# Designing a minibinder for a DUF86 protein

How can a small protein grip a surface that mixes oily and charged groups? Covering hydrocarbon is favorable, but burying a charge without a partner is costly. That is the problem posed by this site, formed by helices and neighboring loops on a DUF86 domain-containing protein from *Blastochloris sulfoviridis*. All structures and outcomes here are computed, so every statement about binding is a prediction, not a measurement.

Target sequence: MSSSCRSTSPGWHASSNGTPSMPTDRPAVRFQDIIEAIDSIRAYVGDMEPADLVEHTLVLDGVAYCLLRISEAAMKLGPAADTLAPGQPWPQIRTVGNWLRHRYDGVDIEIVRRIVWHDLDGLRAACARALETLGEQG

Starting binder, 91 residues: EIEEKLKRSGLSSELIRQLKRIWAAVKIFLKNIKSKIKDEDDFSSRATKLLRLLAKEAFKLYDKVSDPEEKKDIAEVYKVMREEYLKEAAA

Predicted starting complex, target first:
Amino acid sequence: MSSSCRSTSPGWHASSNGTPSMPTDRPAVRFQDIIEAIDSIRAYVGDMEPADLVEHTLVLDGVAYCLLRISEAAMKLGPAADTLAPGQPWPQIRTVGNWLRHRYDGVDIEIVRRIVWHDLDGLRAACARALETLGEQG
Amino acid sequence: EIEEKLKRSGLSSELIRQLKRIWAAVKIFLKNIKSKIKDEDDFSSRATKLLRLLAKEAFKLYDKVSDPEEKKDIAEVYKVMREEYLKEAAA
């Protein structure tokens, strides 16, 4: 239902390219971290309508924390993310934390809404496929 | 104001104690950041990260409570904590 087939808004694409960091020795752990953060976001937003997010300050702040966790895991993956889980906007995912640091002085809630309701399913699927590939090699 | 909000809530004594402990720790960390960090951009970044940690800890309590009224009360207490946090950070 909430697929990413219409990614016309500034979700993951809101920021400049992220600078690649050194690859992690344990990419499976980083992909699992992303999946866990996505599952936390899903649990916390529950059946909430996208328009209601602004009324739920605790949920919004908790979601922002989870998005920062996703960004950090993507930074630790570096180029391995692009190789192992192609088709996701990894440069933008790595830099999402930069604009989230200004949350209480002007973060655009529309960006958070777009990511949460339109972009997470595709990211989760890509990470799950990457884990399958890594498990087949192990 | 946090004490008053907690007193008016329908939260159990255990949840009130946990929220008080989280808030007390966050206030100590904020005080330390205010005393040690002079650059405004560095302060803002650290203070925002600490606020998100407060949200994370409150979220743990929110998530494990199944009663919708208790969830609502935790969210309202967090809202007051957030307001007081921002006032103290700006001071």

Each round makes swaps in the binder and compares the result with the parent sequence, the best design so far. The starting binder has no reliably modeled position on the target.

## Round 1

What happens when K56F + Y78F places phenylalanines in binder helices 3 and 4?

The predicted effect is negative. Both positions become more hydrophobic, but neither parent nor variant docks convincingly, so contacts cannot explain the decline. The starting sequence stays.

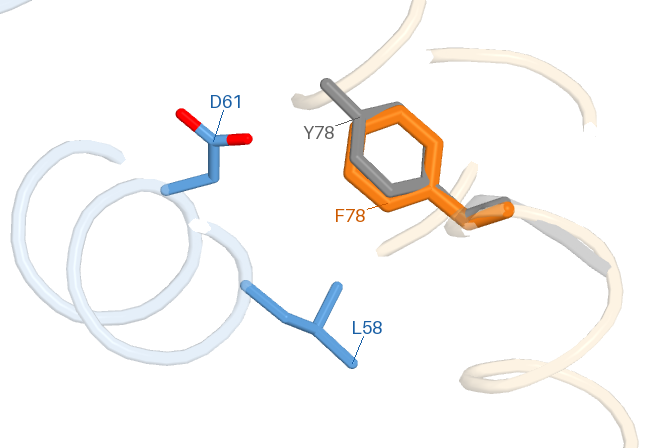
Y78F near target L58 and D61, with the old binder laid onto the new pose; close-ups show the old side chain in gray, the new in orange and target residues in blue. In every panel, a dashed line is a polar contact in that particular model; only those that persist from model to model count as bonds in the text.

## Round 2

How does D63I + R82Q, removing a charge from each of those helices, compare?

It scores below the parent sequence and is set aside. The binding arrangement remains uncertain, leaving no contacts to interpret.

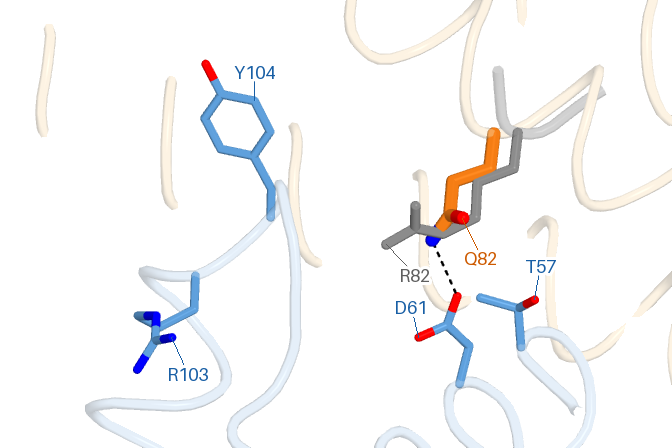
R82Q with target T57, D61, R103 and Y104.

## Round 3

What does R52Y do in binder helix 3?

It is expected to enhance affinity greatly, and it becomes the parent sequence. A well-defined complex appears, with the tyrosine lying against target A64 and Y65 and hydrogen bonding to the backbone of target L100. A ring tipped with a hydroxyl probably suits this spot better than a flexible, charged arginine, since it can cover nonpolar surface while satisfying a polar backbone group.

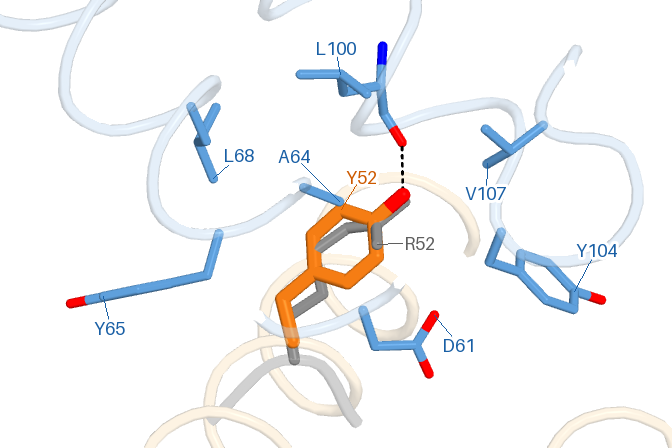
R52Y among target residues including A64, Y65 and L100.

## Round 4

How does R82K in helix 4 affect the design?

The prediction is essentially unchanged, so the parent keeps its arginine. Both side chains rest against target T57 and form a salt bridge with target D61. Their shared positive charge seems to matter more than their shape.

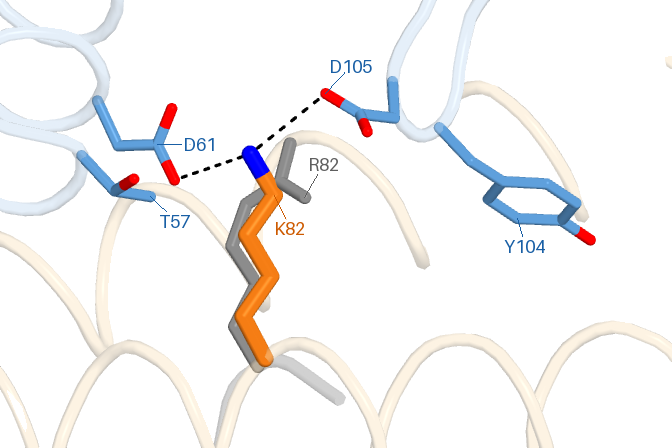
R82K beside target T57 and D61.

## Round 5

What follows from Y52D?

The variant scores far below the parent and is dropped. The tyrosine's contacts with target A64, Y65 and L100 give way to an unresolved binding position. Aspartate is probably too short and polar to cover this patch, and it may be repelled by nearby target D61.

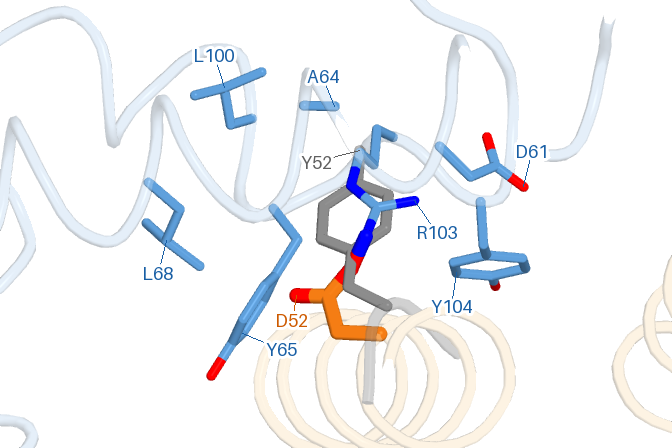
Y52D with target D61, A64, Y65 and L100.

## Round 6

And Y52D + F59D, with two aspartates in helix 3?

The predicted effect is strongly negative, and the parent stands. Binder F59 normally lies against target Y44 and L58, a nonpolar setting, but this variant has no dependable placement. Y52D alone already does that, so the cost of F59D cannot be judged.

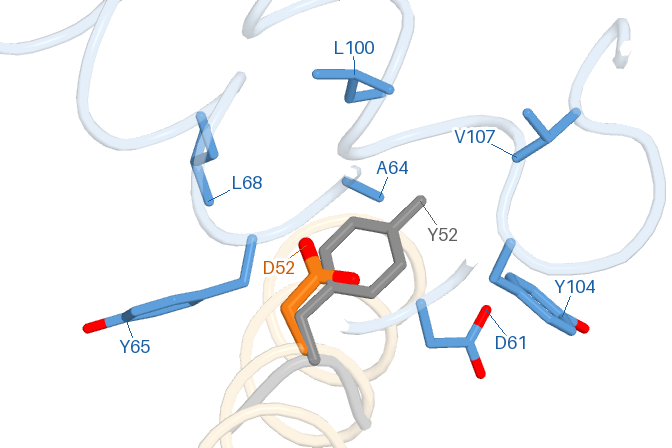
Y52D near target A64, Y65 and L100, with the variant laid onto the earlier design's pose.

## Round 7

What comes of D41S + I74W, in helices 3 and 4?

The pair is expected to reduce affinity sharply and is not kept. Binder position 41 only grazes target H102, before and after. I74 has no lasting target contact, and tryptophan there merely brushes target L58. These small differences do not explain the loss, though the bulky ring might disturb the binder's own packing.

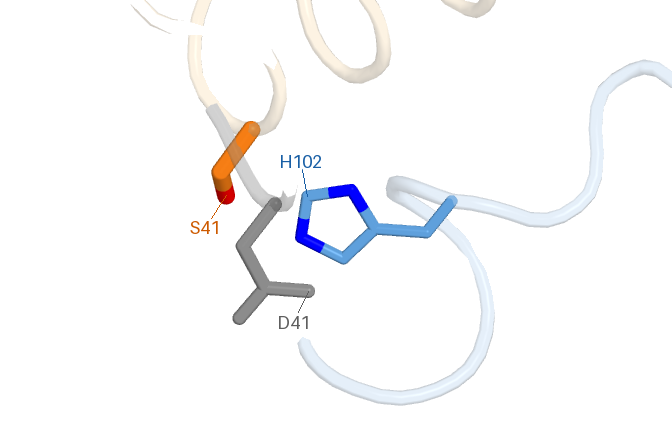
D41S beside target H102.

## Round 8

How does the binder fare with F59W + Y78R?

It scores far below the parent, which remains in place. In the parent, F59 meets target Y44 and L58, while Y78 lies across target T57, L58 and D61 and hydrogen bonds to D61. The variant no longer settles into a clear position. Arginine could in principle pair with D61, but may be a poor substitute for the ring's flat surface; the two swaps are not separated here.

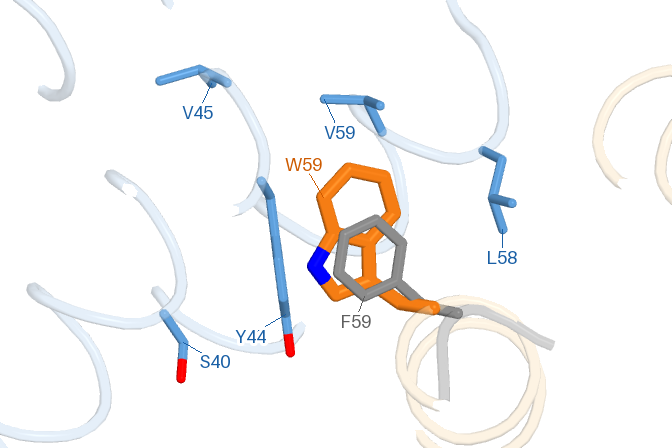
F59W near target Y44, L58 and V59, with the variant laid onto the earlier design's pose.

## Round 9

What is the effect of K56A + F59Y in helix 3?

The predicted effect is about neutral, and neither swap is adopted in this round. Alanine touches target Y65 just as lysine does, suggesting that position 56 needs neither length nor charge. Tyrosine at 59 preserves the contacts with target Y44 and L58 and adds V59, with no net gain for the pair.

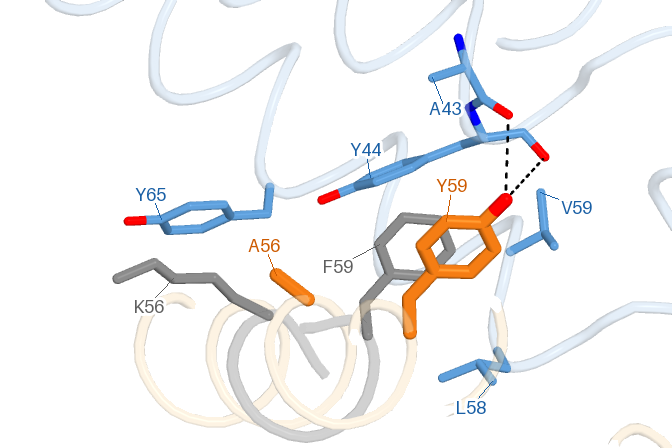
F59Y and K56A with target Y44, L58, V59 and Y65.

## Round 10

What about T48I + F59Y, also in helix 3?

A large reduction in affinity is expected, and the variant, whose docking becomes uncertain, is discarded. Binder T48 leans on target R101 and hydrogen bonds to its backbone, a bond that isoleucine's side chain cannot make. Since F59Y is tolerated alongside K56A, T48I is the likelier cause, although it is never tested alone.

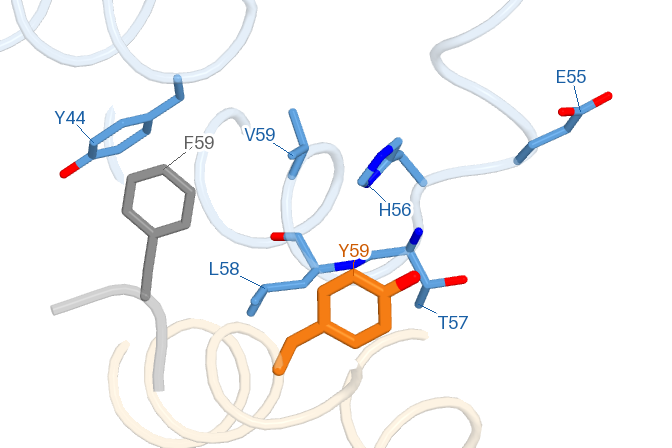
F59Y near target Y44, L58 and V59, with the variant laid onto the earlier design's pose.

## Round 11

How do the aromatic exchanges F59W + Y78F compare with the parent?

They score below it and are not retained. Tryptophan keeps target Y44 and L58 and reaches V59. Phenylalanine still covers target T57, L58 and D61, but lacks the hydroxyl that bonds to D61. That missing bond is a plausible cause, though tryptophan's bulk may contribute. The decline is milder than with F59W + Y78R, pointing to the value of a ring at binder position 78.

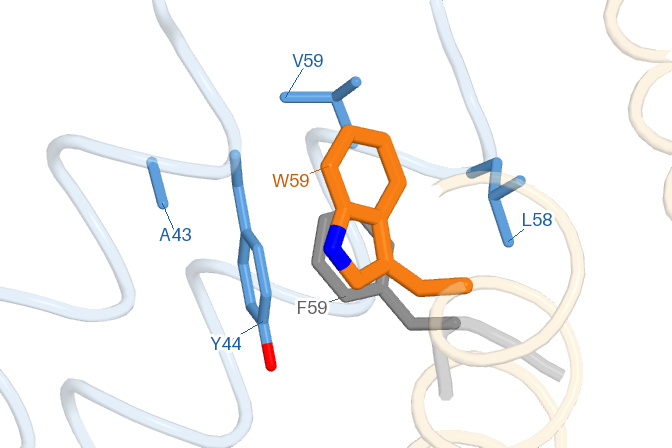
F59W with target A43, Y44, L58 and V59.

## Round 12

What happens when T48Y + Y52I moves a tyrosine one turn along helix 3?

The predicted effect is negative, so the parent is unchanged. Binder Y48 contacts target L100, R101 and V107, while I52 contacts target D61 and Y65. Both original hydrogen bonds to the target backbone disappear, and binder K49 loses its contact with target L68 and its salt bridge to E72. Nonpolar contact apparently sustains the complex without making up for these losses.

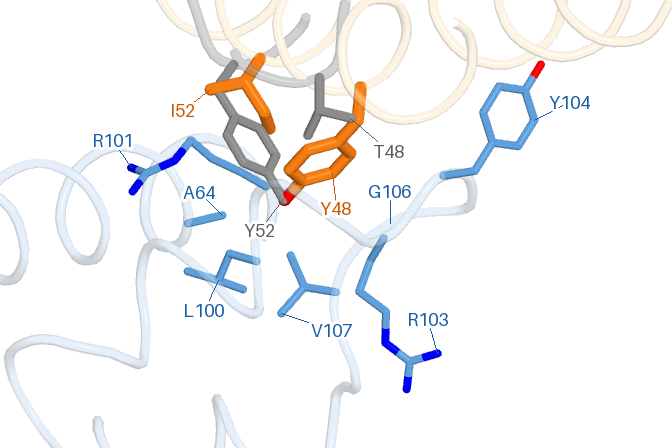
Y52I and T48Y with target residues including A64, L100, R101 and V107.

## Round 13

What do K7R + S44E, in helices 1 and 3, bring?

Together they are expected to enhance affinity, and both enter the parent sequence. Binder position 7 makes no consistent target contact with either side chain. Serine 44 only skims target R101, H102 and Y104, whereas the longer glutamate hydrogen bonds to H102 and rests against H102 and Y104. That reach may explain the gain, but an indirect contribution from K7R is possible.

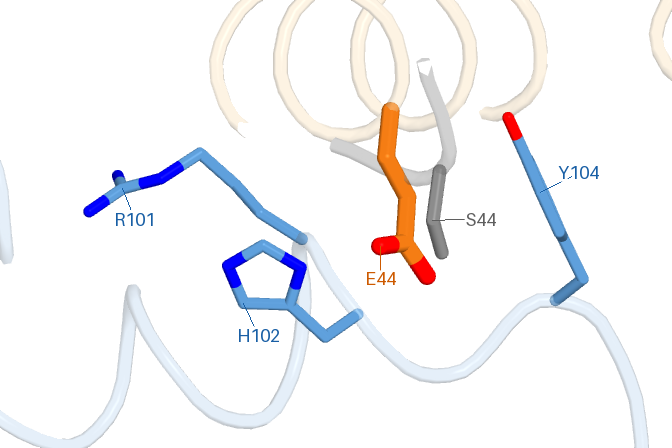
S44E with target R101, H102 and Y104.

## Round 14

How does L53K + K56A, shifting a lysine along helix 3, perform?

It scores above the parent and takes its place. Both positions touch target Y65 before and after, while binder E44 loses its packing against target H102 and Y104, so the contacts offer no clear explanation. Lysine at 53 might lay its hydrocarbon stem against the ring with its charge in water, but neither swap is tested alone.

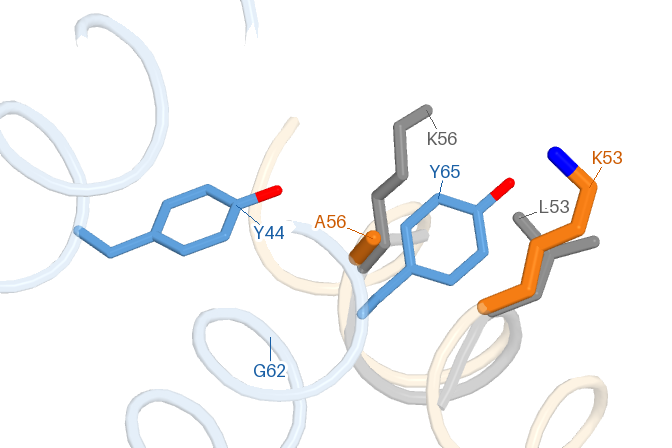
K56A and L53K with target Y44, G62 and Y65.

## Round 15

What results from F29E + K49A, in helices 2 and 3?

Predicted affinity holds roughly level, and the parent is retained. Binder position 29 has no regular target contact either way. K49 lies against target Y65 and L68 and forms a salt bridge with E72; alanine only brushes Y65, L68 and R101. Meanwhile, binder E44 regains its packing against target H102. The salt bridge appears dispensable here, unless other changes compensate.

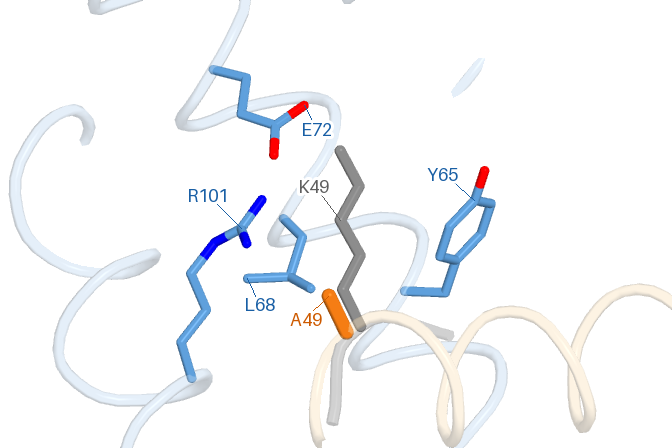
K49A with target Y65, L68, E72 and R101.

## Round 16

Where does A56S + Y78I, in helices 3 and 4, leave the design?

The predicted effect is strongly negative, and the pair is rejected. In the parent, A56 touches target Y65, and Y78 covers target T57, L58 and D61; the variant has no trustworthy docking position. Isoleucine offers neither a ring nor a hydroxyl for D61, which fits the other losses involving position 78. Serine's polarity and weaker helix preference could also contribute.

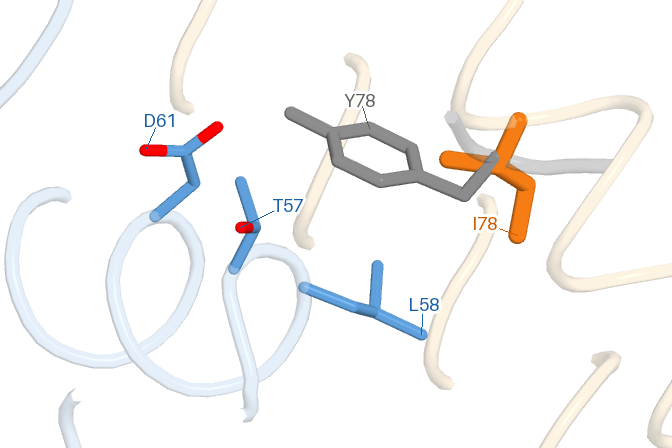
Y78I with target T57, L58 and D61.

## What this target wants

The best design comes from round 14 and carries K7R + S44E + R52Y + L53K + K56A. It scores far above the start, with a confidently predicted interface.

Final binder: EIEEKLRRSGLSSELIRQLKRIWAAVKIFLKNIKSKIKDEDDFESRATKLLYKLAAEAFKLYDKVSDPEEKKDIAEVYKVMREEYLKEAAA

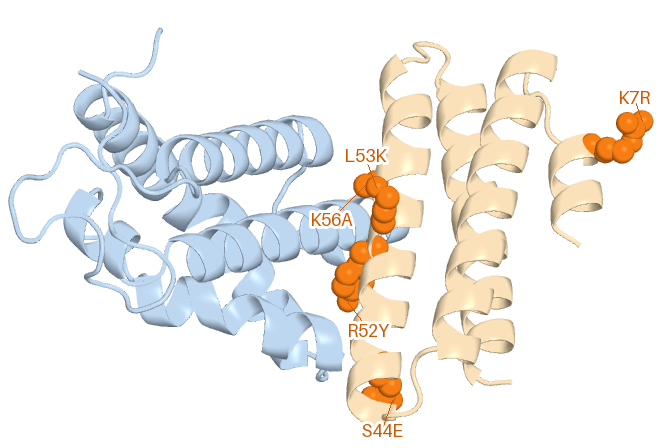
The whole final complex, with the target pale blue, the binder pale orange and side chains that differ from the start as orange spheres.

The predictions favor an aromatic interface on binder helices 3 and 4. The clearest preference is tyrosine at 52, which contacts target D61, A64, Y65, L68 and L100 and bonds to the L100 backbone. Tyrosine at 78 covers target T57 and L58 and bonds to D61, though its replacements are tested only in pairs. Phenylalanine at 59 meets target A43, Y44, L58 and V59, and tyrosine can be tolerated there.

Around these rings, the models favor threonine at 48 against target R101, lysine at 53 with alanine at 56 against target Y65, and either arginine or lysine at 82 for target D61. Binder S45 and Y62 add hydrogen bonds to target R101 and H56, respectively, but go untested. Binder K49's salt bridge looks optional, and E44 is not among the final design's main contacts.

Above all, the predictions argue against aspartate or arginine at binder position 52. With less certainty, they discourage replacing Y78, putting a large or purely nonpolar side chain at 48, and combining D41S with I74W.